# What one bacterial antitoxin asks of an antibody

The target is the addiction module antitoxin from Bradyrhizobium sp. CCGE-LA001, possibly one domain of it.

Target sequence: MIKIEYEPDELMVRYLEAVIYLRPDSSFADLHAVANNAHEAAGPVVDEDITLEKVVNWATEARRRIAWRNRTR

Starting antibody, heavy and light variable domains: VH: QVQLVQSGAEVKKPGASVKVSCKASGYDLTGDIIHWVRQAPGQRLEWMGWIFFGFGVAKYSQKFQGRVTITRDTSASTAYMELSSLRSEDTAVYYCAGTSPGSDSFPILDYWGQGTLVTVSS VL: DIQMTQSPSTLSASVGDRVTITCRASQSINDDLAWYQQKPGKAPKLLIYDADILESGVPSRFSGSGSGTEFTLTISSLQPDDFATYYCQQYYSTPWTFGQGTKVEIK

Structure prediction before any mutation:
């Protein structure tokens, strides 16, 4: 079994990348709700409350990855 | 290399439900997404939805919203697609597909299961 | 929904021929287009993604080009293994949609 262990922040970044790809116009408030729903669905992904500051950091990194992959966009 | 192995062919009557499994042999899919795509005989491929494996959160094509449920079992590295209220036009080969684990190429389907034929006949 | 239209629907060719398949999107999809090869009874196989990037392990005789609404898949010298049906797919907006396919047959 090949296993890739992800830190909780990285797992959230990967998830939000997919969400943002599907809906590029998502606001940070929308993504905050999305992150909270994922947190509830899977059990605590991080040990703490999902703050808007965390969501901004995760979503910013997700958008950077999308932009890097598609530099002509 | 990721191999996606699907459950066997099924024959169903109209109004029934079907649940197809998709096992990722040799890989943990925690950070990855599995898609479901179907193909009716002689027809084009049709995207149905996806699941983010780590959170078990699924998104569906509007066409299938309300009839499809995509789930997973993390300990078995297996995704499931259940389609309810089957009609004859749901007769198709159902595929699971995804990107390489750990890759950030989310929308690109480079690994496919072998397909599961679901036949709906009265 | 974004409609993907391929041409031709069927193409007869001989080993060694240059084959060109076109795919047209009903609106701009930038470069968010993939090409797949499918043989009877088998799952699709990814050939090209982002319009012109060759997937690892795909022979260099395959190439893609285009952006916006018009895209092409080219096989520079058709081989026996290349007789199959080819599909384009957009992943610019949901629902992701596929072309109707182009069947490449032996002449």
């Amino acid at each position: 079994m090949i296993k890739i262990e992800y830190e909780p922040d990285e797992l959230m970044v990967r998830y939000l990348e997919a969400v943002i790809y599907l809906r590029p116009d998502s606001s940070f408030a929308d993504l905050h709700a999305v992150a909270n729903n994922a947190h509830e669905a899977a059990g605590p992904v991080v040990d703490e409350d999902i703050t808007l500051e965390k969501v901004v950091n995760w979503a910013t990194e997700a958008r950077r990855r999308i932009a890097w992959r598609n530099r002509t966009r | 290399q990721v191999q996606l192995v699907q459950s066997g062919a099924e024959v169903k009557k109209p109004g029934a439900s079907v649940k197809v499994s998709c096992k990722a042999s040799g890989y943990d899919l925690t950070g990855d997404i599995i898609h479901w795509v179907r193909q009716a005989p002689g027809q084009r491929l049709e995207w149905m939805g996806w699941i983010f494996f780590g959170f078990g959160v699924a998104k569906y094509s509007q066409k299938f919203q309300g009839r499809v449920t995509i789930t997973r079992d993390t300990s078995a590295s297996t995704a499931y697609m259940e389609l309810s209220s089957l009609r004859s036009e749901d007769t198709a080969v159902y595929y699971c597909a995804g990107t390489s684990p750990g890759s950030d190429s989310f929308p690109i389907l480079d690994y496919w299961g072998q397909g599961t034929l679901v036949t709906v006949s009265s | 929904d974004i409609q993907m239209t391929q041409s031709p629907s069927t193409l007869s060719a001989s080993v060694g021929d240059r084959v060109t398949i076109t795919c047209r999107a009903s609106q701009s999809i930038n470069d968010d287009l993939a090409w797949y090869q499918q043989k009877p009874g088998k799952a699709p196989k990814l050939l090209i993604y982002d319009a012109d990037i060759l997937e690892s392990g795909v022979p260099s005789r395959f190439s893609g080009s285009g952006s916006g609404t018009e895209f092409t898949l080219t096989i520079s010298s058709l081989q026996p293994d290349d007789f199959a049906t080819y599909y384009c797919q957009q992943y610019y907006s949901t629902p992701w949609t596929f072309g109707q396919g182009t069947k490449v047959e032996i002449k």

Everything below is computed, not measured: a model predicts the structures, and its scoring of the interface stands in for the effect on binding. Residues are numbered sequentially along each chain.

## The second heavy loop

The first trial pairs heavy Phe55Lys with light Tyr92Ser. Phe55, in the second heavy loop, lies against a largely nonpolar patch of the target: Leu11, Met12, Tyr15, Ala38, Ala42 and Val45. Light Tyr92, in the third light loop, has no steady target contact. Predicted affinity is far lower, and the starting design remains the incumbent. The variant has no pose reliable enough to read new contacts from. A likely reason is that lysine brings a positive charge to a surface that suits a nonpolar ring.

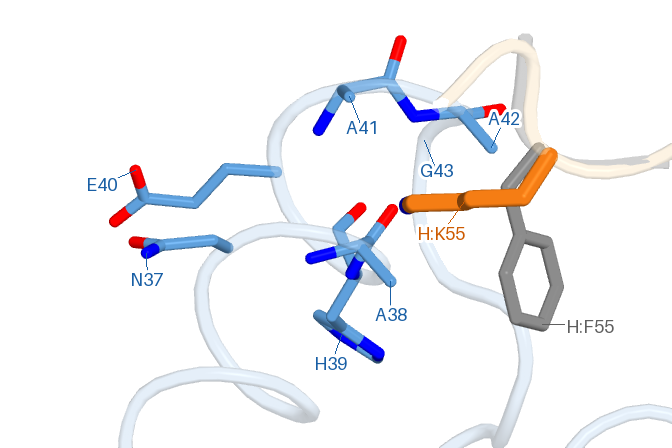
Heavy Phe55Lys laid onto the earlier design's pose, with the old side chain gray, the new one orange and target residues, including Ala38 and Ala42, blue. Each close-up shows one of several predicted models, with close polar atoms joined by dashes; the description keeps to bonds found in a majority of the models.

Trial 2 joins heavy Phe52Met to light Tyr91Thr. Heavy Phe52 packs against the target's Leu11, Arg14 and Tyr15, while light Tyr91 packs against Tyr21. Again the predicted affinity is far lower and the incumbent stays. No trustworthy pose comes with the result, but both substitutions remove an aromatic ring from beside a target tyrosine, which may be part of the cost.

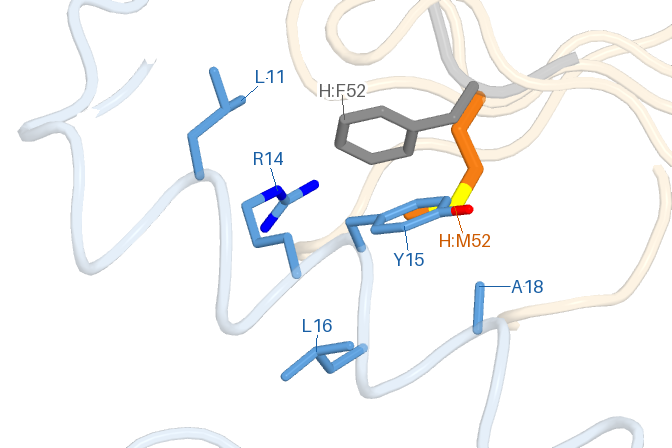
Heavy Phe52Met laid onto the earlier design's pose, near the target's Leu11, Arg14 and Tyr15.

Trial 3 returns to the same phenylalanine with heavy Phe52Gln, alongside heavy Ile108Leu in the third heavy loop. Ile108 makes only marginal contact with the target's Arg69. The outcome is a far lower predicted affinity, so nothing is carried forward. The new contacts can't be read with confidence. Glutamine is polar and has no ring, so it probably replaces Phe52's packing poorly.

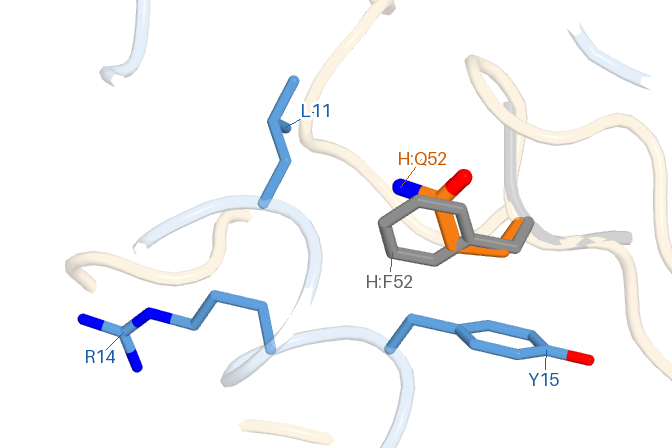
Heavy Phe52Gln beside the target's Leu11, Arg14 and Tyr15.

## The first heavy loop and its neighbors

Trial 4 combines heavy Gly31Gln and heavy Val57Phe. Gly31, in the first heavy loop, makes a backbone hydrogen bond to the target's Arg14. Val57, in the second, packs on Tyr15 and Ala38. Predicted affinity is far lower with the pair, and the incumbent is unchanged. The predicted pose is too uncertain to show which residue is responsible; added bulk at either position is a plausible cause.

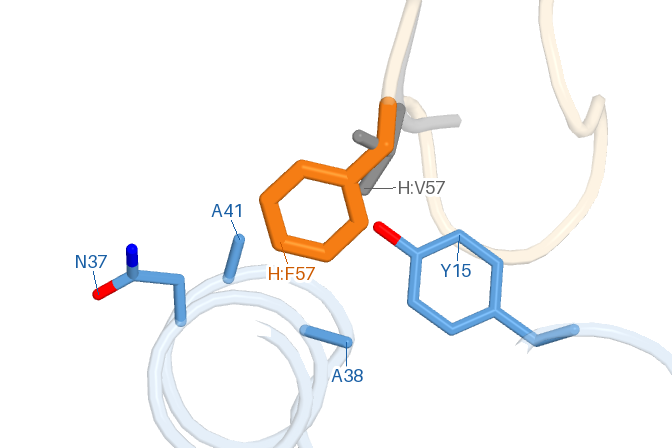
Heavy Val57Phe near the target's Tyr15, Asn37, Ala38 and Ala41.

In trial 5 the substitutions are heavy Asp28Pro and heavy Gly31Thr. Asp28 shares a backbone-to-backbone hydrogen bond with the target's Ile2 and packs on Lys3; Gly31 has its backbone bond to Arg14. The incumbent holds its place, as the variant's predicted affinity is far lower. There is no dependable pose here either. Proline lacks the backbone hydrogen that most residues can offer for bonding, and it also removes aspartate's negative charge from beside Lys3, so position 28 may well contribute.

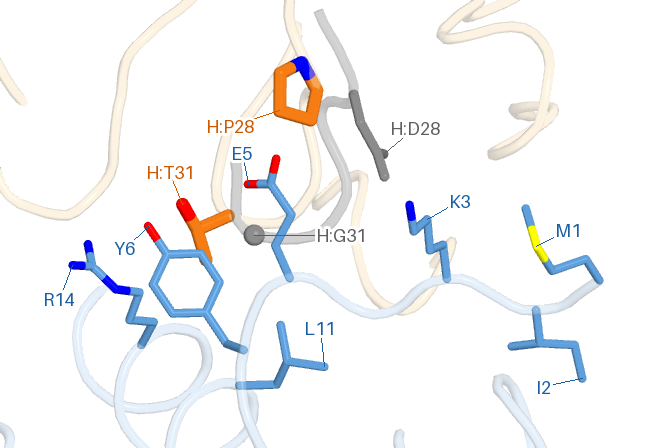
Heavy Asp28Pro and Gly31Thr, with the target's Ile2, Lys3 and Arg14 among the residues drawn.

Trial 6 tests heavy Gly26Trp with heavy Gly54Ala. Gly26, at the start of the first heavy loop, shares a backbone-to-backbone hydrogen bond with the target's Ile2. Gly54, in the second loop, makes only slight contact with Ala42. This time predicted affinity is higher, and both substitutions enter the incumbent. Trp26 itself settles on nothing steady, whereas Ala54 now packs on Leu11. Elsewhere, the Asp28 side chain hydrogen-bonds to the backbone of Ile4, Thr30 reaches Tyr6 and Pro101 packs on Arg14, while Ser103 loses its backbone bond to Arg14. Alanine's small nonpolar contact is a likely help, though the pair can't be separated.

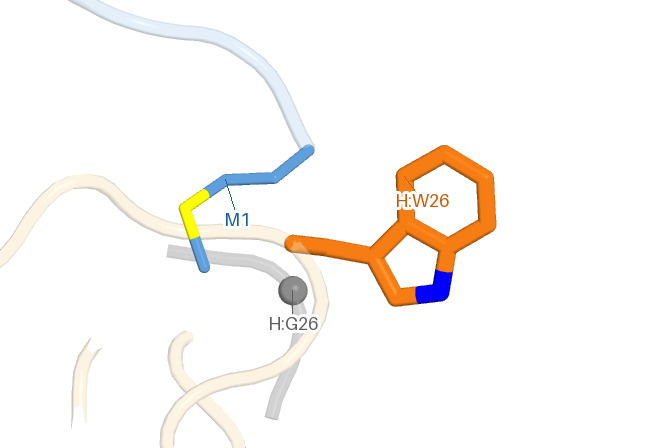
Heavy Gly26Trp near the target's Met1.

Trial 7 builds on that design with heavy Ala54Glu and heavy Val57Tyr. Ala54 packs on the target's Leu11, and Val57 on Tyr15 and Ala38. Predicted affinity is far lower, leaving the incumbent as it was. Without a confident pose, the best inference is that a charged glutamate is a poor partner for Leu11.

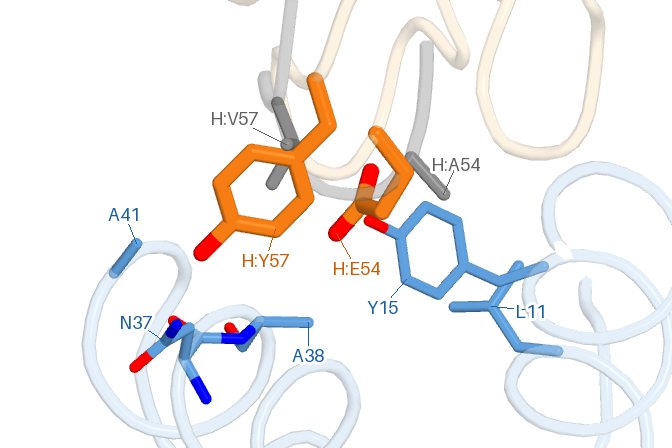
Heavy Ala54Glu and Val57Tyr among the target's Leu11, Tyr15, Asn37, Ala38 and Ala41.

Trial 8 makes three substitutions: heavy Gly31Tyr, light Asp31Phe and light Tyr91His. Heavy Gly31 keeps its backbone bond to the target's Arg14. Light Asp31 has no steady contact, and light Tyr91 now only grazes Tyr21. The trio is not adopted: its predicted affinity is far lower. The pose is again unreliable, but a large side chain replacing heavy Gly31 could crowd the place where the loop's backbone meets Arg14.

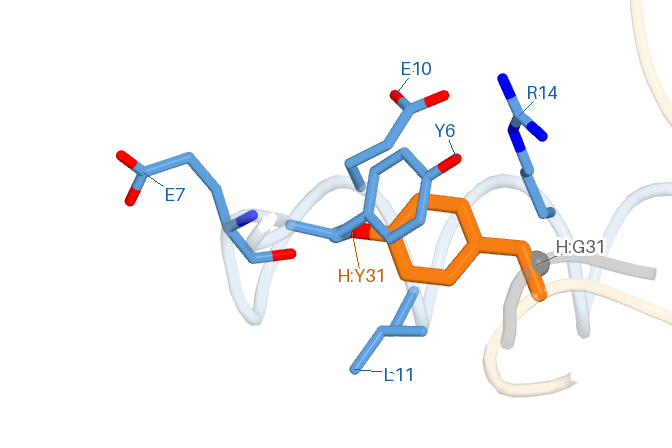
Heavy Gly31Tyr near the target's Tyr6, Glu7, Glu10, Leu11 and Arg14.

## The third heavy loop and the center

Trial 9 exchanges two prolines of the third heavy loop, as heavy Pro101Lys and heavy Pro107Tyr. Pro101 packs on the target's Arg14, and Pro107 on Tyr21. Predicted affinity is lower, though not drastically, and the incumbent remains. Lys101 now lies against Ile4, while Tyr107 touches both Ala18 and Tyr21. Phe106 loses its packing on Tyr21, and Gly102 its backbone bond to Glu17. One likely cost is placing lysine's charge against nonpolar Ile4.

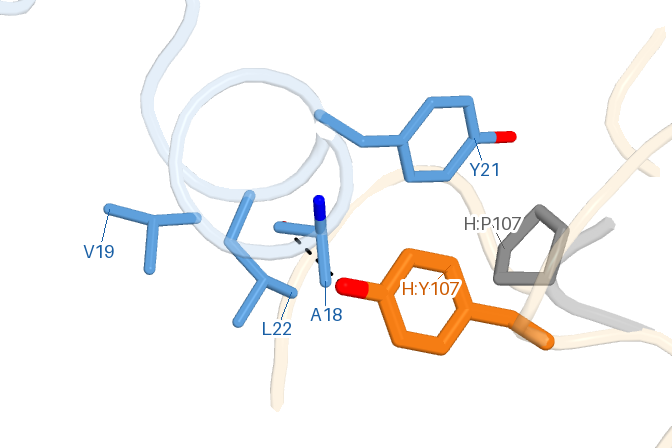
Heavy Pro107Tyr near the target's Ala18, Val19, Tyr21 and Leu22.

Trial 10 pairs heavy Ile33Trp with heavy Val57Leu. Ile33, in the first heavy loop, has only a faint contact with the target's Ala18; Val57 packs on Tyr15 and Ala38. Both substitutions are carried forward, because predicted affinity is higher. The Trp33 side chain hydrogen-bonds to the backbone of Arg14 and packs on Arg14, Glu17 and Ala18. Leu57 keeps the two contacts valine had. Tryptophan's broad aromatic surface probably helps, though leucine's share is unknown.

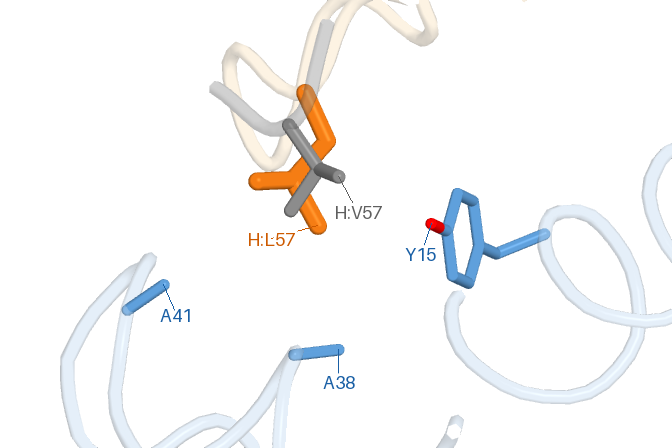
Heavy Val57Leu against the target's Tyr15, Ala38 and Ala41.

Trial 11 brings heavy Trp26Val, heavy Trp50Phe and heavy Phe55Ile. In the incumbent, Trp26 has a backbone-to-backbone hydrogen bond with the target's Ile2, Trp50 packs on Tyr15, Ala18 and Leu22, and Phe55 covers its patch from Leu11 to Val45. The incumbent survives; the variant's predicted affinity is far lower. Val26 keeps the bond and adds packing on Ile2. Phe50, however, loses Tyr15, and Ile55 loses Leu11, Met12 and Val45. Smaller side chains at 50 and 55 likely leave nonpolar surface uncovered.

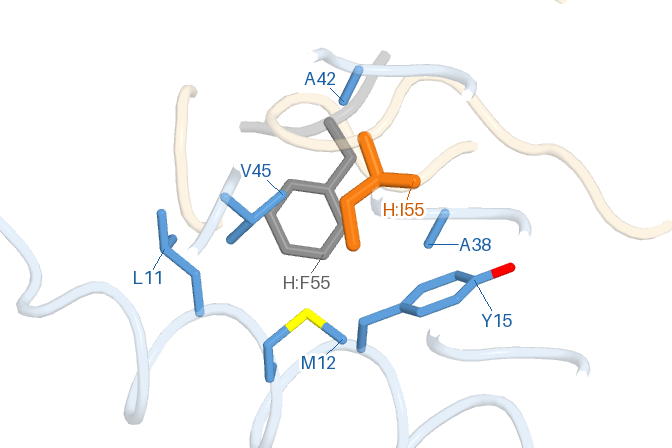
Heavy Phe55Ile among the target's Leu11, Met12, Tyr15, Ala38, Ala42 and Val45.

Trial 12 consists of heavy Thr30Ile and heavy Phe52Met. Thr30 packs on the target's Tyr6, and Phe52 on Leu11, Arg14 and Tyr15. Predicted affinity comes out far lower, and neither substitution is kept. Ile30 still packs on Tyr6, but Met52 holds only Tyr15. A new salt bridge between light Asp32 and Arg73 does not make up the difference. The lost aromatic packing at 52 is the likeliest reason.

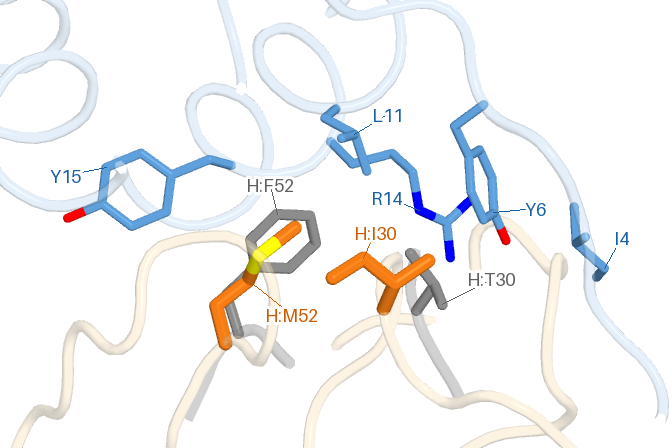
Heavy Phe52Met and Thr30Ile, with the target's Tyr6, Leu11, Arg14 and Tyr15 among the residues drawn.

## Where the heavy and light chains meet

Trial 13 changes heavy Asp104Tyr, light Ile53Asn and light Tyr91Met. Heavy Asp104, in the third loop, forms salt bridges with the target's Arg14 and Arg65 but also sits near the like charge of Glu17. Light Ile53 has no steady contact. Light Tyr91 packs on Tyr21 and makes a backbone hydrogen bond to it. Predicted affinity is higher, and all three substitutions join the incumbent. Tyr104 only brushes Arg69, Asn53 only brushes Arg73, and Met91 keeps just the backbone bond. Relief from the repulsion at Glu17 may help, but the contacts alone don't explain a gain that gives up two salt bridges.

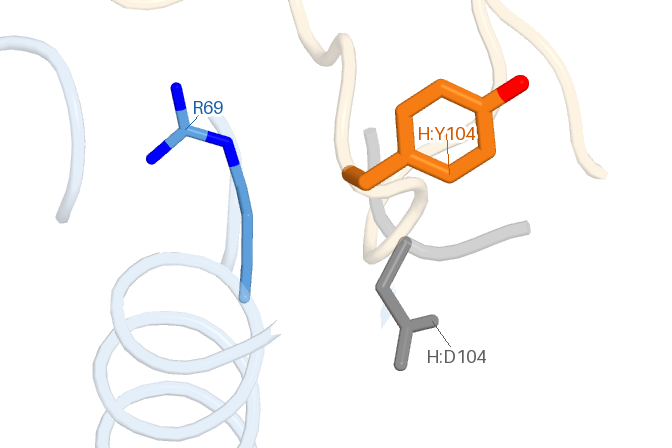
Heavy Asp104Tyr near the target's Arg69, with the old binder laid onto the new pose.

Trial 14 sets heavy Ala54Phe beside heavy Phe106Gln. Ala54 packs on the target's Leu11. Phe106, in the third heavy loop, packs on Ala18 and Tyr21 and makes a backbone hydrogen bond to Arg69. The result is a far lower predicted affinity, and the incumbent stands. Phe54 actually gains contacts, with Ala42 and Val45 as well as Leu11, whereas Gln106 packs only on Arg69. Losing the aromatic ring from Ala18 and Tyr21 is a probable cause.

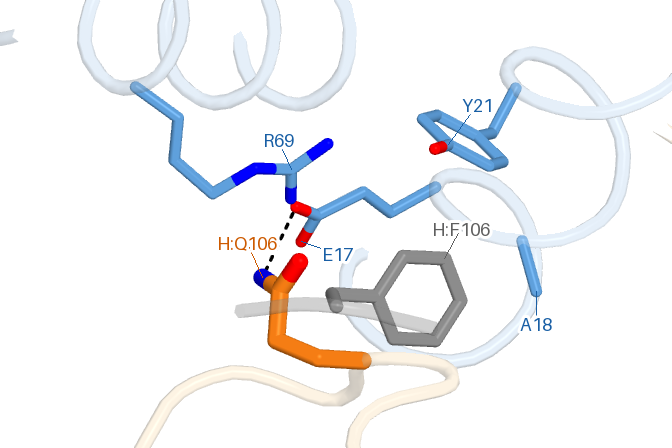
Heavy Phe106Gln near the target's Glu17, Ala18, Tyr21 and Arg69.

Trial 15 couples heavy Phe52Arg with light Met91Leu. Phe52 now packs on the target's Arg14 and Tyr15; Met91 has its backbone bond to Tyr21. Predicted affinity is far lower, so the incumbent is retained. No confident pose supports a detailed reading, but arginine at 52 would put a positive charge close to the target's own Arg14.

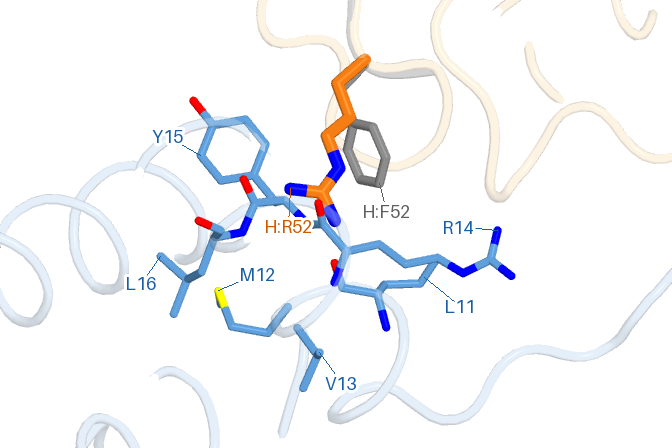
Heavy Phe52Arg laid onto the earlier design's pose, with the target's Leu11, Arg14 and Tyr15 among the residues drawn.

Trial 16 tries heavy Tyr104Arg and heavy Pro107Gln. Tyr104 brushes the target's Arg69, and Pro107 packs on Tyr21. Predicted affinity is lower, and the incumbent goes unchanged. Arg104 makes only weak contact with Glu17 and Arg69, as Gln107 does with Tyr21 and Arg69. Pro101 also loses Arg14, and Gly102 its backbone bond to Glu17. The like charges of Arg104 and Arg69 may be part of the problem.

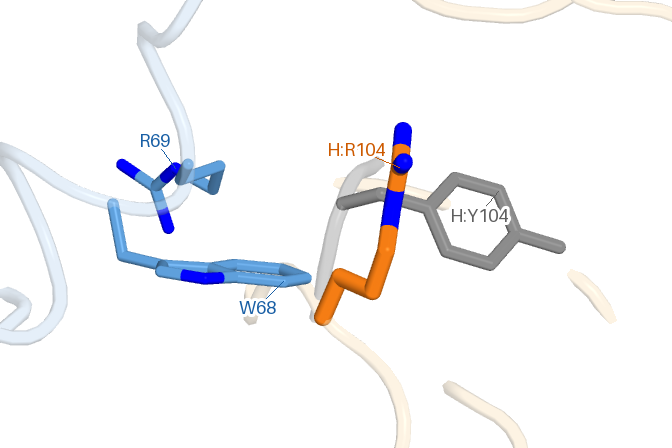
Heavy Tyr104Arg near the target's Trp68 and Arg69.

Trial 17 combines heavy Tyr104Asp, heavy Phe106Ile and light Ser93Trp. Tyr104 grazes the target's Arg69, Phe106 packs on Ala18 and Tyr21, and light Ser93 barely meets Leu22. Predicted affinity is far lower; none of the three is adopted. Asp104 is back near the like charge of Glu17, Ile106 packs only on Arg69, and light Trp93 finds Arg23. The loss of Phe106's contacts with Ala18 and Tyr21 probably weighs against the trio.

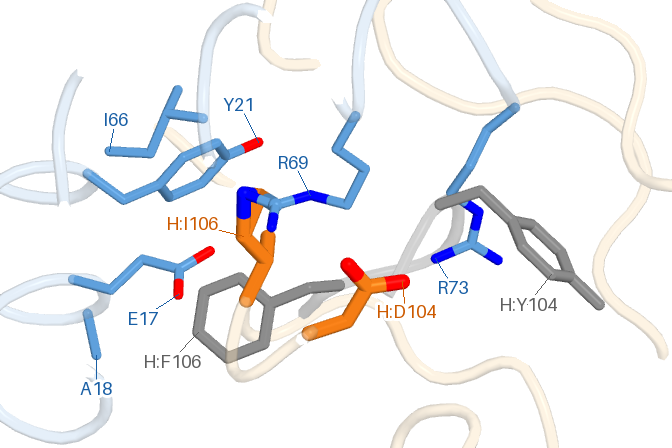
Heavy Phe106Ile and Tyr104Asp, with the target's Glu17, Ala18, Tyr21 and Arg69 among the residues drawn.

The incumbent from trial 13 is therefore the overall best. It carries heavy Gly26Trp, Ile33Trp, Gly54Ala, Val57Leu and Asp104Tyr, with light Ile53Asn and Tyr91Met, and its predicted affinity is far higher than the starting design's.

Final design: VH: QVQLVQSGAEVKKPGASVKVSCKASWYDLTGDWIHWVRQAPGQRLEWMGWIFFAFGLAKYSQKFQGRVTITRDTSASTAYMELSSLRSEDTAVYYCAGTSPGSYSFPILDYWGQGTLVTVSS VL: DIQMTQSPSTLSASVGDRVTITCRASQSINDDLAWYQQKPGKAPKLLIYDADNLESGVPSRFSGSGSGTEFTLTISSLQPDDFATYYCQQMYSTPWTFGQGTKVEIK

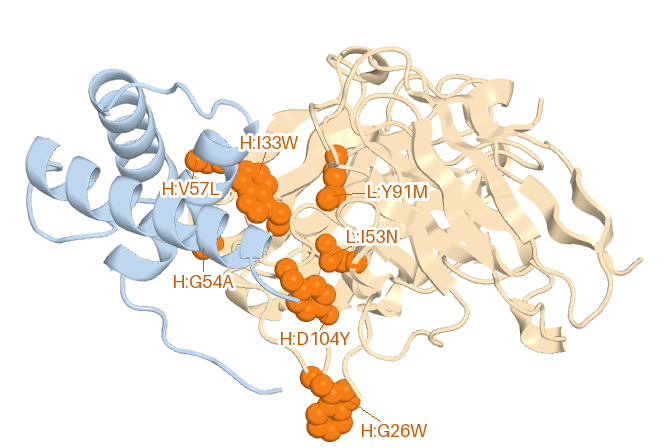
The whole final complex, with the target pale blue, the binder pale orange and the side chains that differ from the start shown as orange spheres.

## What this target wants from a binder

The predictions favor aromatic side chains on the heavy chain, set against the target's nonpolar and tyrosine-bearing helices. Phe52 is the most tested: methionine, glutamine and arginine all accompany far lower predicted affinity. Phe55 and Phe106 show the same pattern with two replacements each, and Trp33 belongs to a favorable pair. Since every trial combines substitutions, these are strong hints rather than isolated effects.

Size matters as well. At 54, alanine appears in a favorable pair, while glutamate and phenylalanine appear in unfavorable ones. At 57, leucine fares well in company and phenylalanine and tyrosine do not. Gly31 is best left alone, since every larger residue tried there comes with a far lower prediction. Pro107 also looks worth keeping.

Charge needs a matching partner. In the final model, heavy Asp32 pairs with the target's Arg14 and light Asp50 with Arg69; neither was varied, so their worth is inferred from contacts alone. At heavy 104, uncharged tyrosine is favored over aspartate, near Glu17, and arginine, near Arg69. Light 91 remains less certain: methionine sits in a favorable trio, but no trial isolates it. What to avoid is clearer: charge against the nonpolar patch, bulk at Gly31, and the loss of the rings at 52, 55 and 106.